Changing a helical minibinder against a Lactobacillus carboxymuconolactone decarboxylase family protein

A tyrosine ring at the edge of a hydrophobic, largely helical surface marks this site on the target, a carboxymuconolactone decarboxylase family protein from Lactobacillus.

Target sequence: MSIKDEAQAAHANLLAKTDPEALERINHFAFDELQNDVDLPDRTKMLSTLAYLLGCQGLDEYKIMLPVALDNSVSPVGAKEVLYQAPDYLGLSRVLPFFKATNDILTARGIKLPLAG

Starting 71-residue minibinder: GEAEEILEYAFEQFDDAIEDDDDPDDEDTDLLVAVIAMLLVGFFRLSLEDVLEILNSDDPPEAFEEILESA

The binder's second helix lay across target Leu47, Ala51, Val82 and Ala86, flanked by Arg43, Tyr52 and that ring, Tyr89. Its third helix reached target Tyr52 and the Val38 to Leu40 loop. All structures and binding outcomes here came from a model's assessment of each interface, not from measurement. Each variant was compared with the parent sequence, the best design up to that point, and its changes were discarded unless I say otherwise.

1. Ala34→Tyr replaced a small second-helix side chain that rested on target Val82. The change was computed to be unfavorable, and the binder could no longer be placed reliably. A tyrosine ring was probably too bulky where the helices approached so closely.

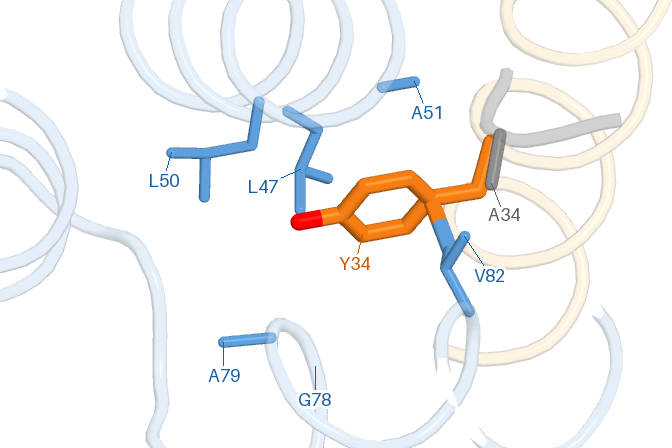
Ala34→Tyr, with the old side chain gray, the new one orange, and target residues including Leu47, Ala51 and Val82 blue. Each close-up shows one of several predicted models, with close polar atoms joined by dashes; a bond that most other predictions lack is treated as absent in the text.

2. Asp30→Thr, Ala34→Glu and Leu48→Gln altered, respectively, a salt bridge to target Arg43, the Val82 contact, and third-helix packing against target Thr49 and Tyr52. The modelled interaction got weaker, with no dependable bound arrangement. Losing the charge pair or putting polar groups on hydrophobic surface could each have been responsible.

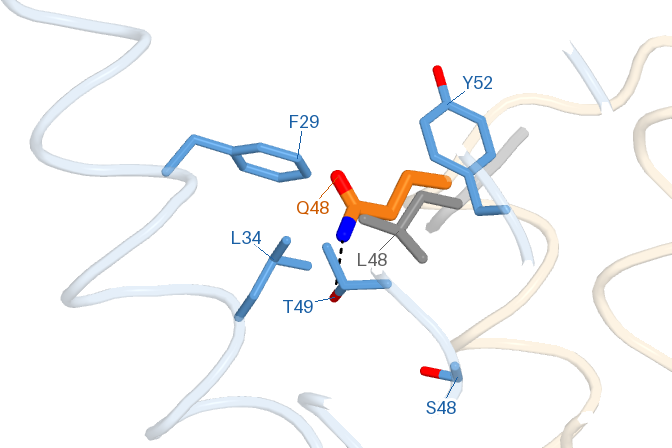
Leu48→Gln near target Leu34, Thr49 and Tyr52.

3. Leu46→Tyr enlarged a binder loop residue that only grazed target Tyr52. This was computed to be unfavorable. No trustworthy complex emerged, and so slight an original contact did not explain why.

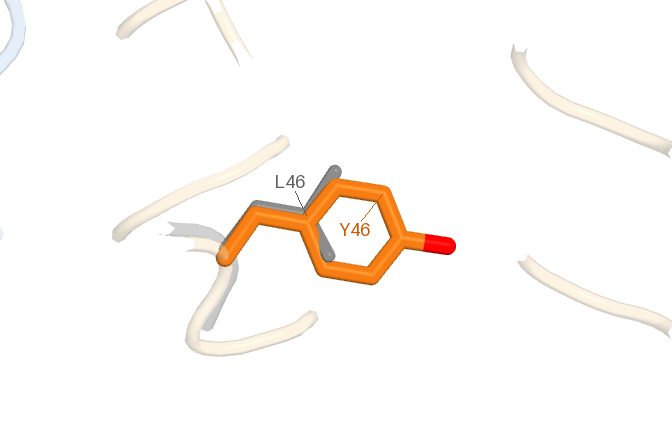
Leu46→Tyr, with no target residue close enough to draw.

4. Asp25→Glu, Asp30→Trp and Ala34→Phe changed a loop residue with no regular partner and the residues facing target Arg43 and Val82. The predicted interaction weakened, and the binder's position became uncertain. Crowding at position 34 would fit the earlier tyrosine result, although the salt-bridging acid was also gone.

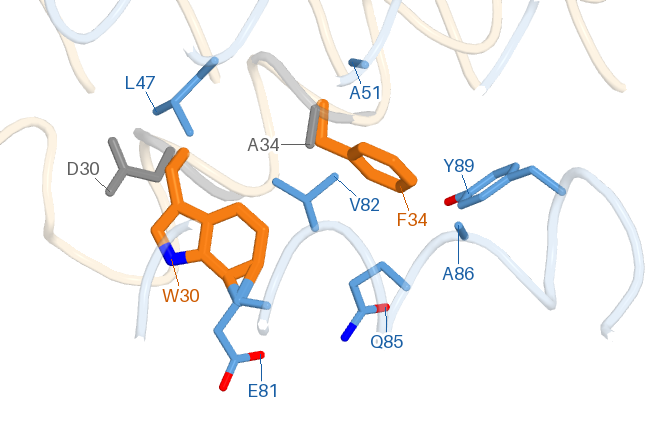
Asp30→Trp and Ala34→Phe near target Leu47, Val82 and Gln85.

5. Gly1→Ser, at the binder's free end, came with Asp30→Glu and Ala34→Ile, again opposite target Arg43 and Val82. Modelled binding stayed about the same. Glu30 kept the salt bridge, and Ile34 touched target Glu81, Val82 and Gln85, while binder Met38 shifted from target Gln85 to Tyr89. Position 34 apparently had room for a branched aliphatic group.

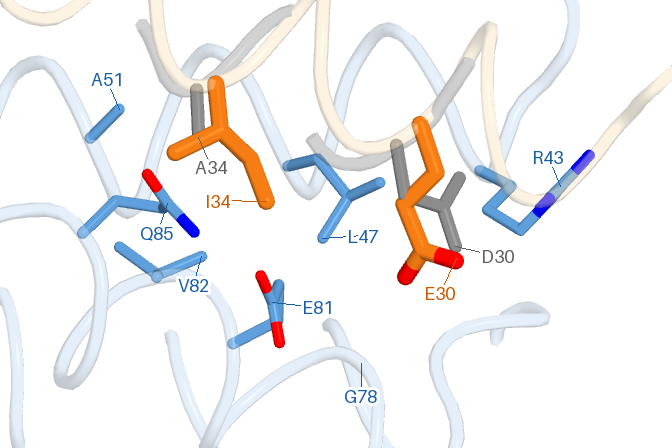
Ala34→Ile and Asp30→Glu with target Arg43, Glu81, Val82 and Gln85.

6. Ala34→Phe, Phe43→Arg and Leu52→Val affected the contact with target Val82, a faint one with Tyr89, and packing on Val38. The combination was computed to be unfavorable and gave no credible docking. An aromatic ring at 34 was again a suspect, though the other changes both removed hydrophobic surface.

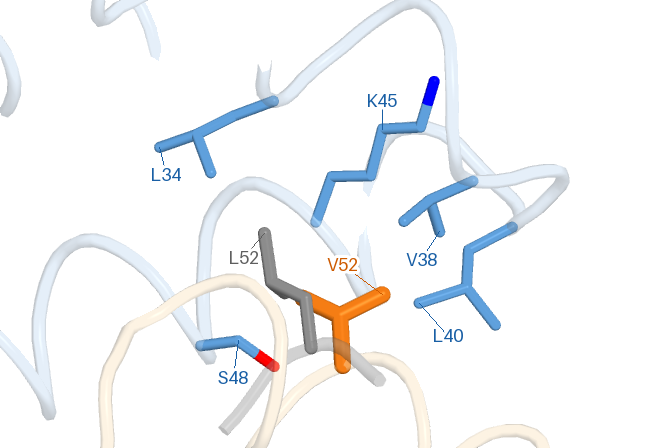
Leu52→Val near target Leu34, Val38 and Leu40.

7. Met38→Ile changed a second-helix residue lying against target Ala51, Gln85, Ala86 and Leu90. The modelled interaction got much stronger, and this became the parent sequence. Ile38 retained target Ala51 and Ala86 and now met Leu54, Val82 and Tyr89, while the backbone of binder Pro24 hydrogen-bonded to target Arg43. Isoleucine is less flexible than methionine, so it plausibly filled this hydrophobic hollow at a lower cost in lost motion.

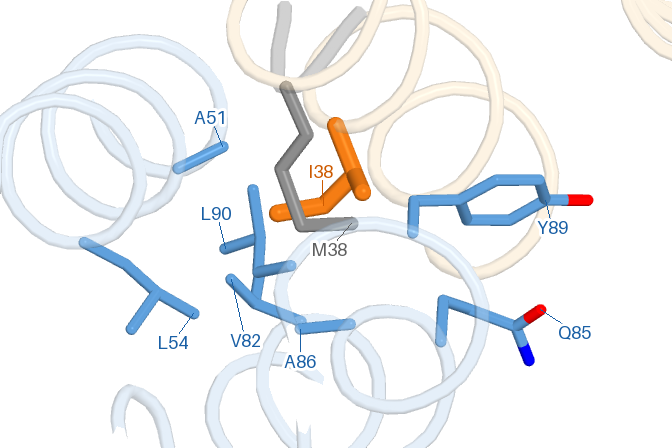
Met38→Ile among target Ala51, Leu54, Val82, Ala86 and Tyr89.

8. Ile18→Val and Asp25→Glu altered residues that brushed target Pro41 and Arg43, respectively, while Asp30→Gln replaced the acid paired with Arg43. Together they were computed to be unfavorable. Both light contacts disappeared, and Gln30 exchanged the salt bridge for hydrogen bonds to target Ser75 and the Gly78 backbone. Those bonds may not have repaid the combined losses.

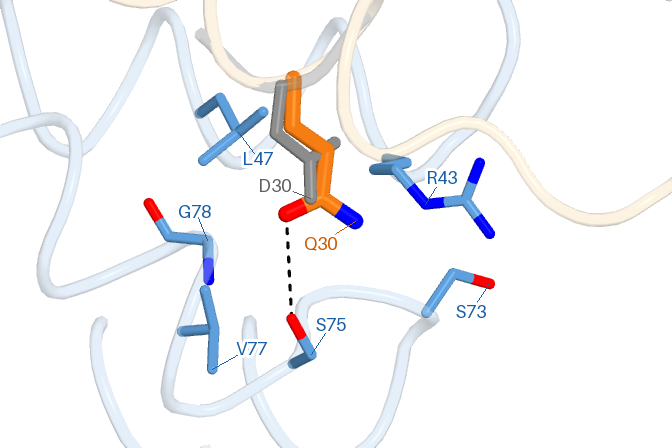
Asp30→Gln with target Arg43, Leu47, Ser75 and Gly78.

9. Ser47→Thr added a methyl group to a binder loop residue at the fringe of target Tyr52. Predicted binding was essentially unchanged. The contact remained marginal, suggesting that the methyl had little to pack against.

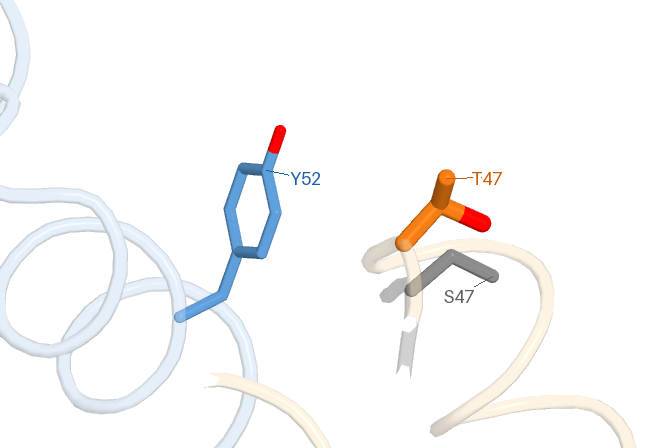
Ser47→Thr beside target Tyr52.

10. Glu27→Pro, Ile38→Val and Leu48→Val changed residues touching target Val77, the hollow around Ala51, and Ser48, Thr49 and Tyr52, respectively. The modelled interaction weakened. Pro27 lost its contact, Val38 held only target Ala86 and Tyr89, and Val48 no longer reached Thr49. The shorter side chains probably left gaps, although the proline may have contributed.

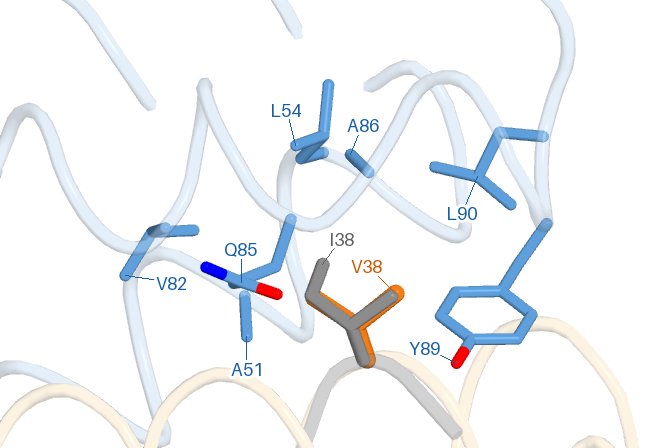
Ile38→Val with target Ala51, Val82, Ala86 and Tyr89.

11. Val35→Tyr, Leu39→Phe and Glu49→Phe put rings at positions that contacted target Gln85, Tyr89 and Leu34, respectively. The set was computed to be unfavorable. Each ring kept the same partner, so the contacts offered no clear explanation.

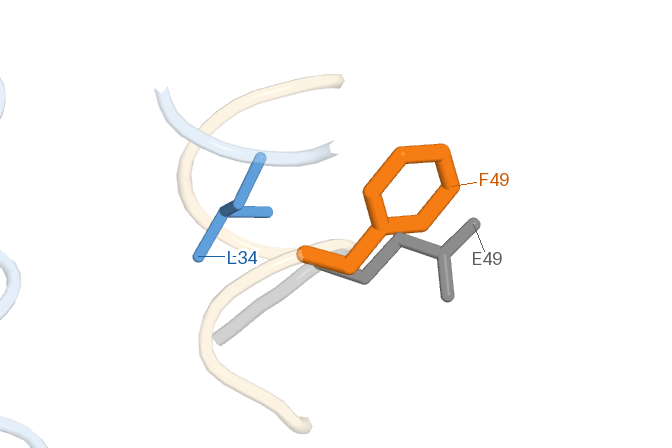
Glu49→Phe beside target Leu34.

12. Pro24→Asp, Val41→Gln and Glu49→Leu changed the loop residue bonded to target Arg43, a valine on target Tyr52 and Gly55, and a neighbor of target Leu34. A weaker modelled interaction followed. Asp24 kept the backbone bond and Gln41 added a hydrogen bond to the target Cys56 backbone, but binder residues 27, 30 and 34 lost some packing. Removing water from the glutamine may have cost more than its bond returned.

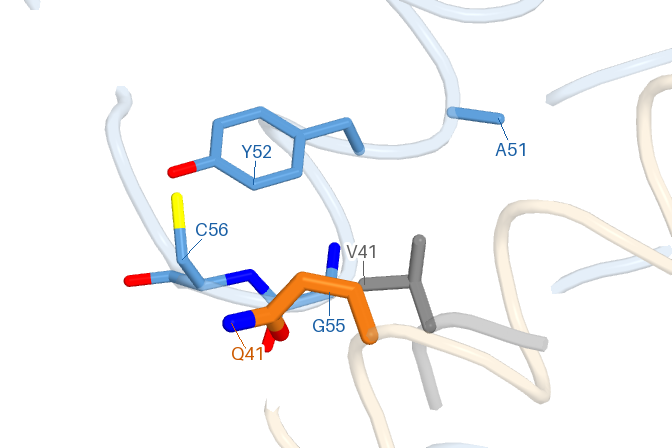
Val41→Gln with target Tyr52, Gly55 and Cys56.

13. Ala34→Ile, Val41→Gly and Ser47→Thr involved the alanine on target Glu81 and Val82, the valine on Tyr52 and Gly55, and the serine skimming Tyr52. They were computed to be strongly favorable, and all entered the parent sequence. Ile34 extended to target Leu47 and Gln85, Gly41 made only light contact, and binder Ile6 reached target Tyr89. Filling space at 34 while freeing it at 41 may have let the helix settle better. Credit remained uncertain, since Thr47 alone and Ile34 in variant 5 had brought no predicted gain.

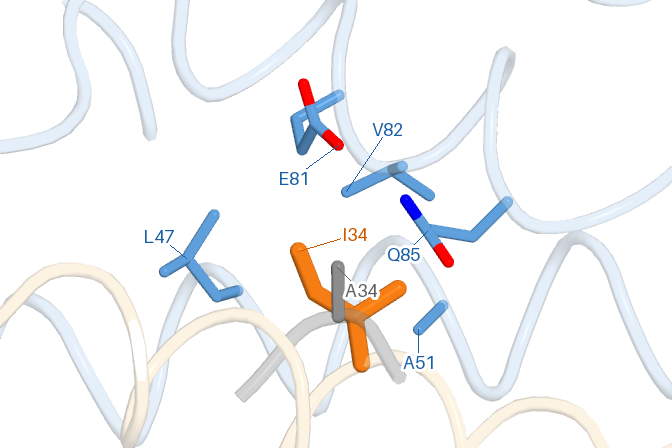
Ala34→Ile among target Leu47, Ala51, Glu81, Val82 and Gln85.

14. Phe14→Tyr, Pro24→Ser and Leu31→Arg changed a first-helix residue without a steady partner, a proline now grazing target Pro41 and Thr44, and a leucine on target Glu81 and Gln85. The modelled interaction got stronger, and all were carried forward. Arg31 formed a salt bridge with Glu81, and binder Ile34 gained target Ala51. The charge pair was the likeliest reason, though it was not isolated, as Tyr14 and Ser24 made little or no contact.

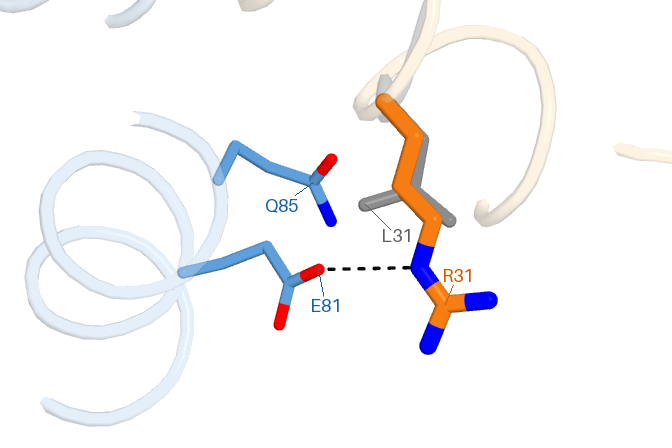
Leu31→Arg with target Glu81 and Gln85.

15. Asp25→Glu and Glu53→Arg, at positions lacking steady contacts, accompanied Asp30→Ser at the salt bridge to target Arg43. The computed effect was neutral. Ser30 hydrogen-bonded to Arg43, and Arg53 paired with target Asp37. Either the original bridge was dispensable or the new contacts made up for it.

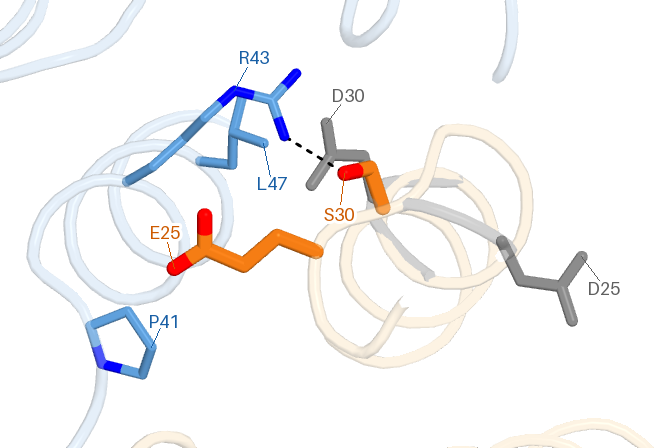
Asp30→Ser and Asp25→Glu near target Pro41, Arg43 and Leu47.

16. Glu5→Arg, Asp25→Glu and Glu53→Arg all changed residues with no lasting hold on the target. The modelled interaction stayed about level. Glu25 brushed target Arg43 and neither arginine found a partner, which suggested that the earlier bridge to target Asp37 was not a robust one.

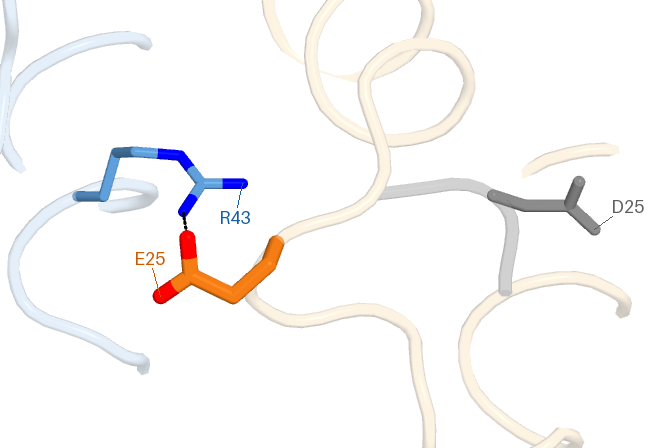
Asp25→Glu near target Arg43, with the old binder laid onto the new pose.

17. Glu49→His, Leu52→Phe and Leu55→Tyr reworked the third helix, where Glu49 sat near the like-charged target Glu33, Leu52 rested on Glu33 and Val38, and Leu55 skimmed Leu40 and Ser48. The result was computed to be strongly unfavorable. His49 met target Leu34, Phe52 met Leu34, Val38 and Lys45, and Tyr55 pressed on Leu40 and Ser48. The rings may have disturbed the helix's fit, outweighing any relief of charge repulsion.

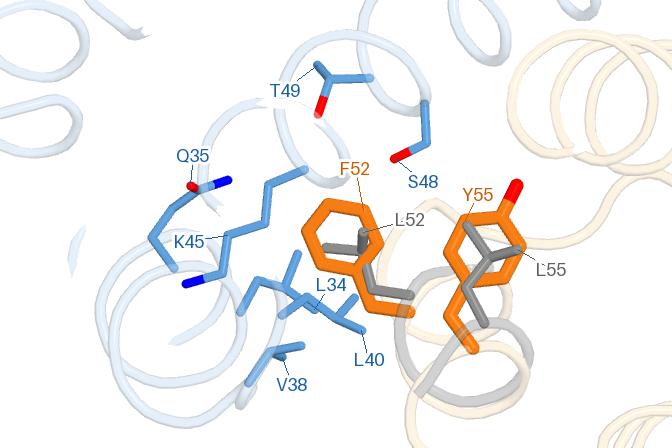
Leu52→Phe and Leu55→Tyr with target Leu34, Val38, Leu40, Lys45 and Ser48.

18. Val33→Leu, Val35→Thr and Glu53→Pro changed a valine on target Thr44 and Ser48, another on Tyr89, and a third-helix residue without a partner. The modelled interaction got weaker. Leu33 lost Ser48, Thr35 kept Tyr89 and hydrogen-bonded to target Gln85, and binder Ile34 lost target Leu47. Poorer packing or a proline-distorted helix could each account for this.

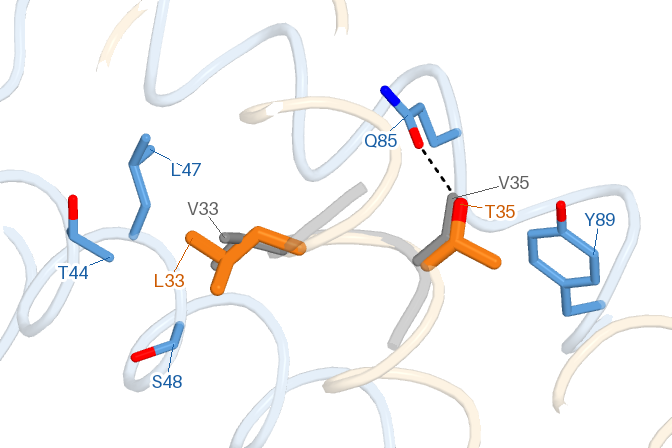
Val33→Leu and Val35→Thr with target Thr44, Ser48, Gln85 and Tyr89.

19. Leu39→Tyr replaced a leucine lying against target Tyr89. The change was computed to be unfavorable. Tyr39 still met that ring, but binder Ile34 lost target Leu47 and binder Ile38 lost target Gln85. The larger side chain seemingly nudged the helix out of its seat.

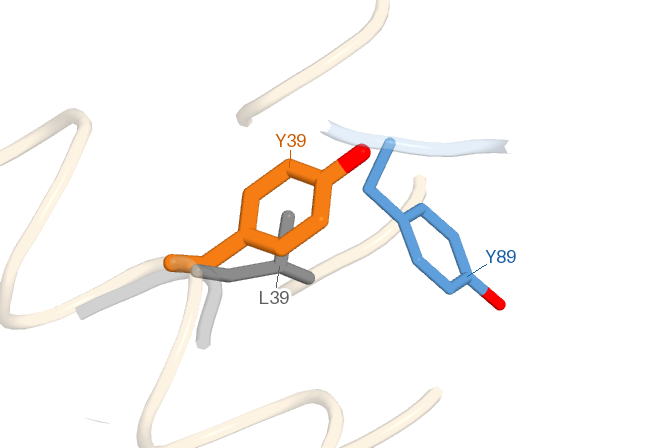
Leu39→Tyr beside target Tyr89.

The best design was variant 14, with far stronger predicted binding than the start. It carried Phe14→Tyr, Pro24→Ser, Leu31→Arg, Ala34→Ile, Met38→Ile, Val41→Gly and Ser47→Thr.

Final sequence: GEAEEILEYAFEQYDDAIEDDDDSDDEDTDRLVIVIAILLGGFFRLTLEDVLEILNSDDPPEAFEEILESA

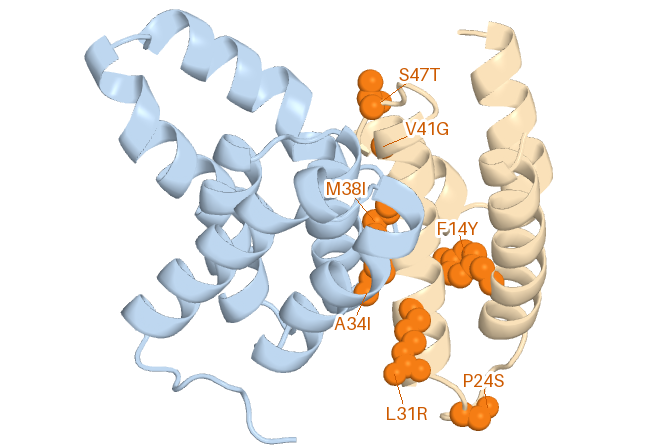
The final complex, with the target pale blue, the binder pale orange, and side chains that differ from the start as orange spheres.

The predictions favored a closely fitted aliphatic core on the binder's second helix. Isoleucine at 38, against target Ala51 and Ala86, had the clearest support, while isoleucine at 34, spanning target Leu47 to Gln85, was favored in combination with glycine at 41. Binder Val35, Leu39 and Phe43 surrounded target Tyr89, Val33 and Ala37 covered target Ser48, and third-helix Leu48 and Leu52 held target Tyr52 and Val38. At the rim, the predictions favored arginine at 31 opposite target Glu81 and accepted an acid, or in one combination serine, at 30 opposite target Arg43.

The main thing they disfavored was added aromatic bulk: tyrosine alone at binder position 34, 39 or 46, and combinations with rings at 35, 52 or 55. On the less direct evidence of grouped changes, they also argued against shortening 38 or 48 to valine and against putting polar side chains on the hydrophobic face, even where a new hydrogen bond formed.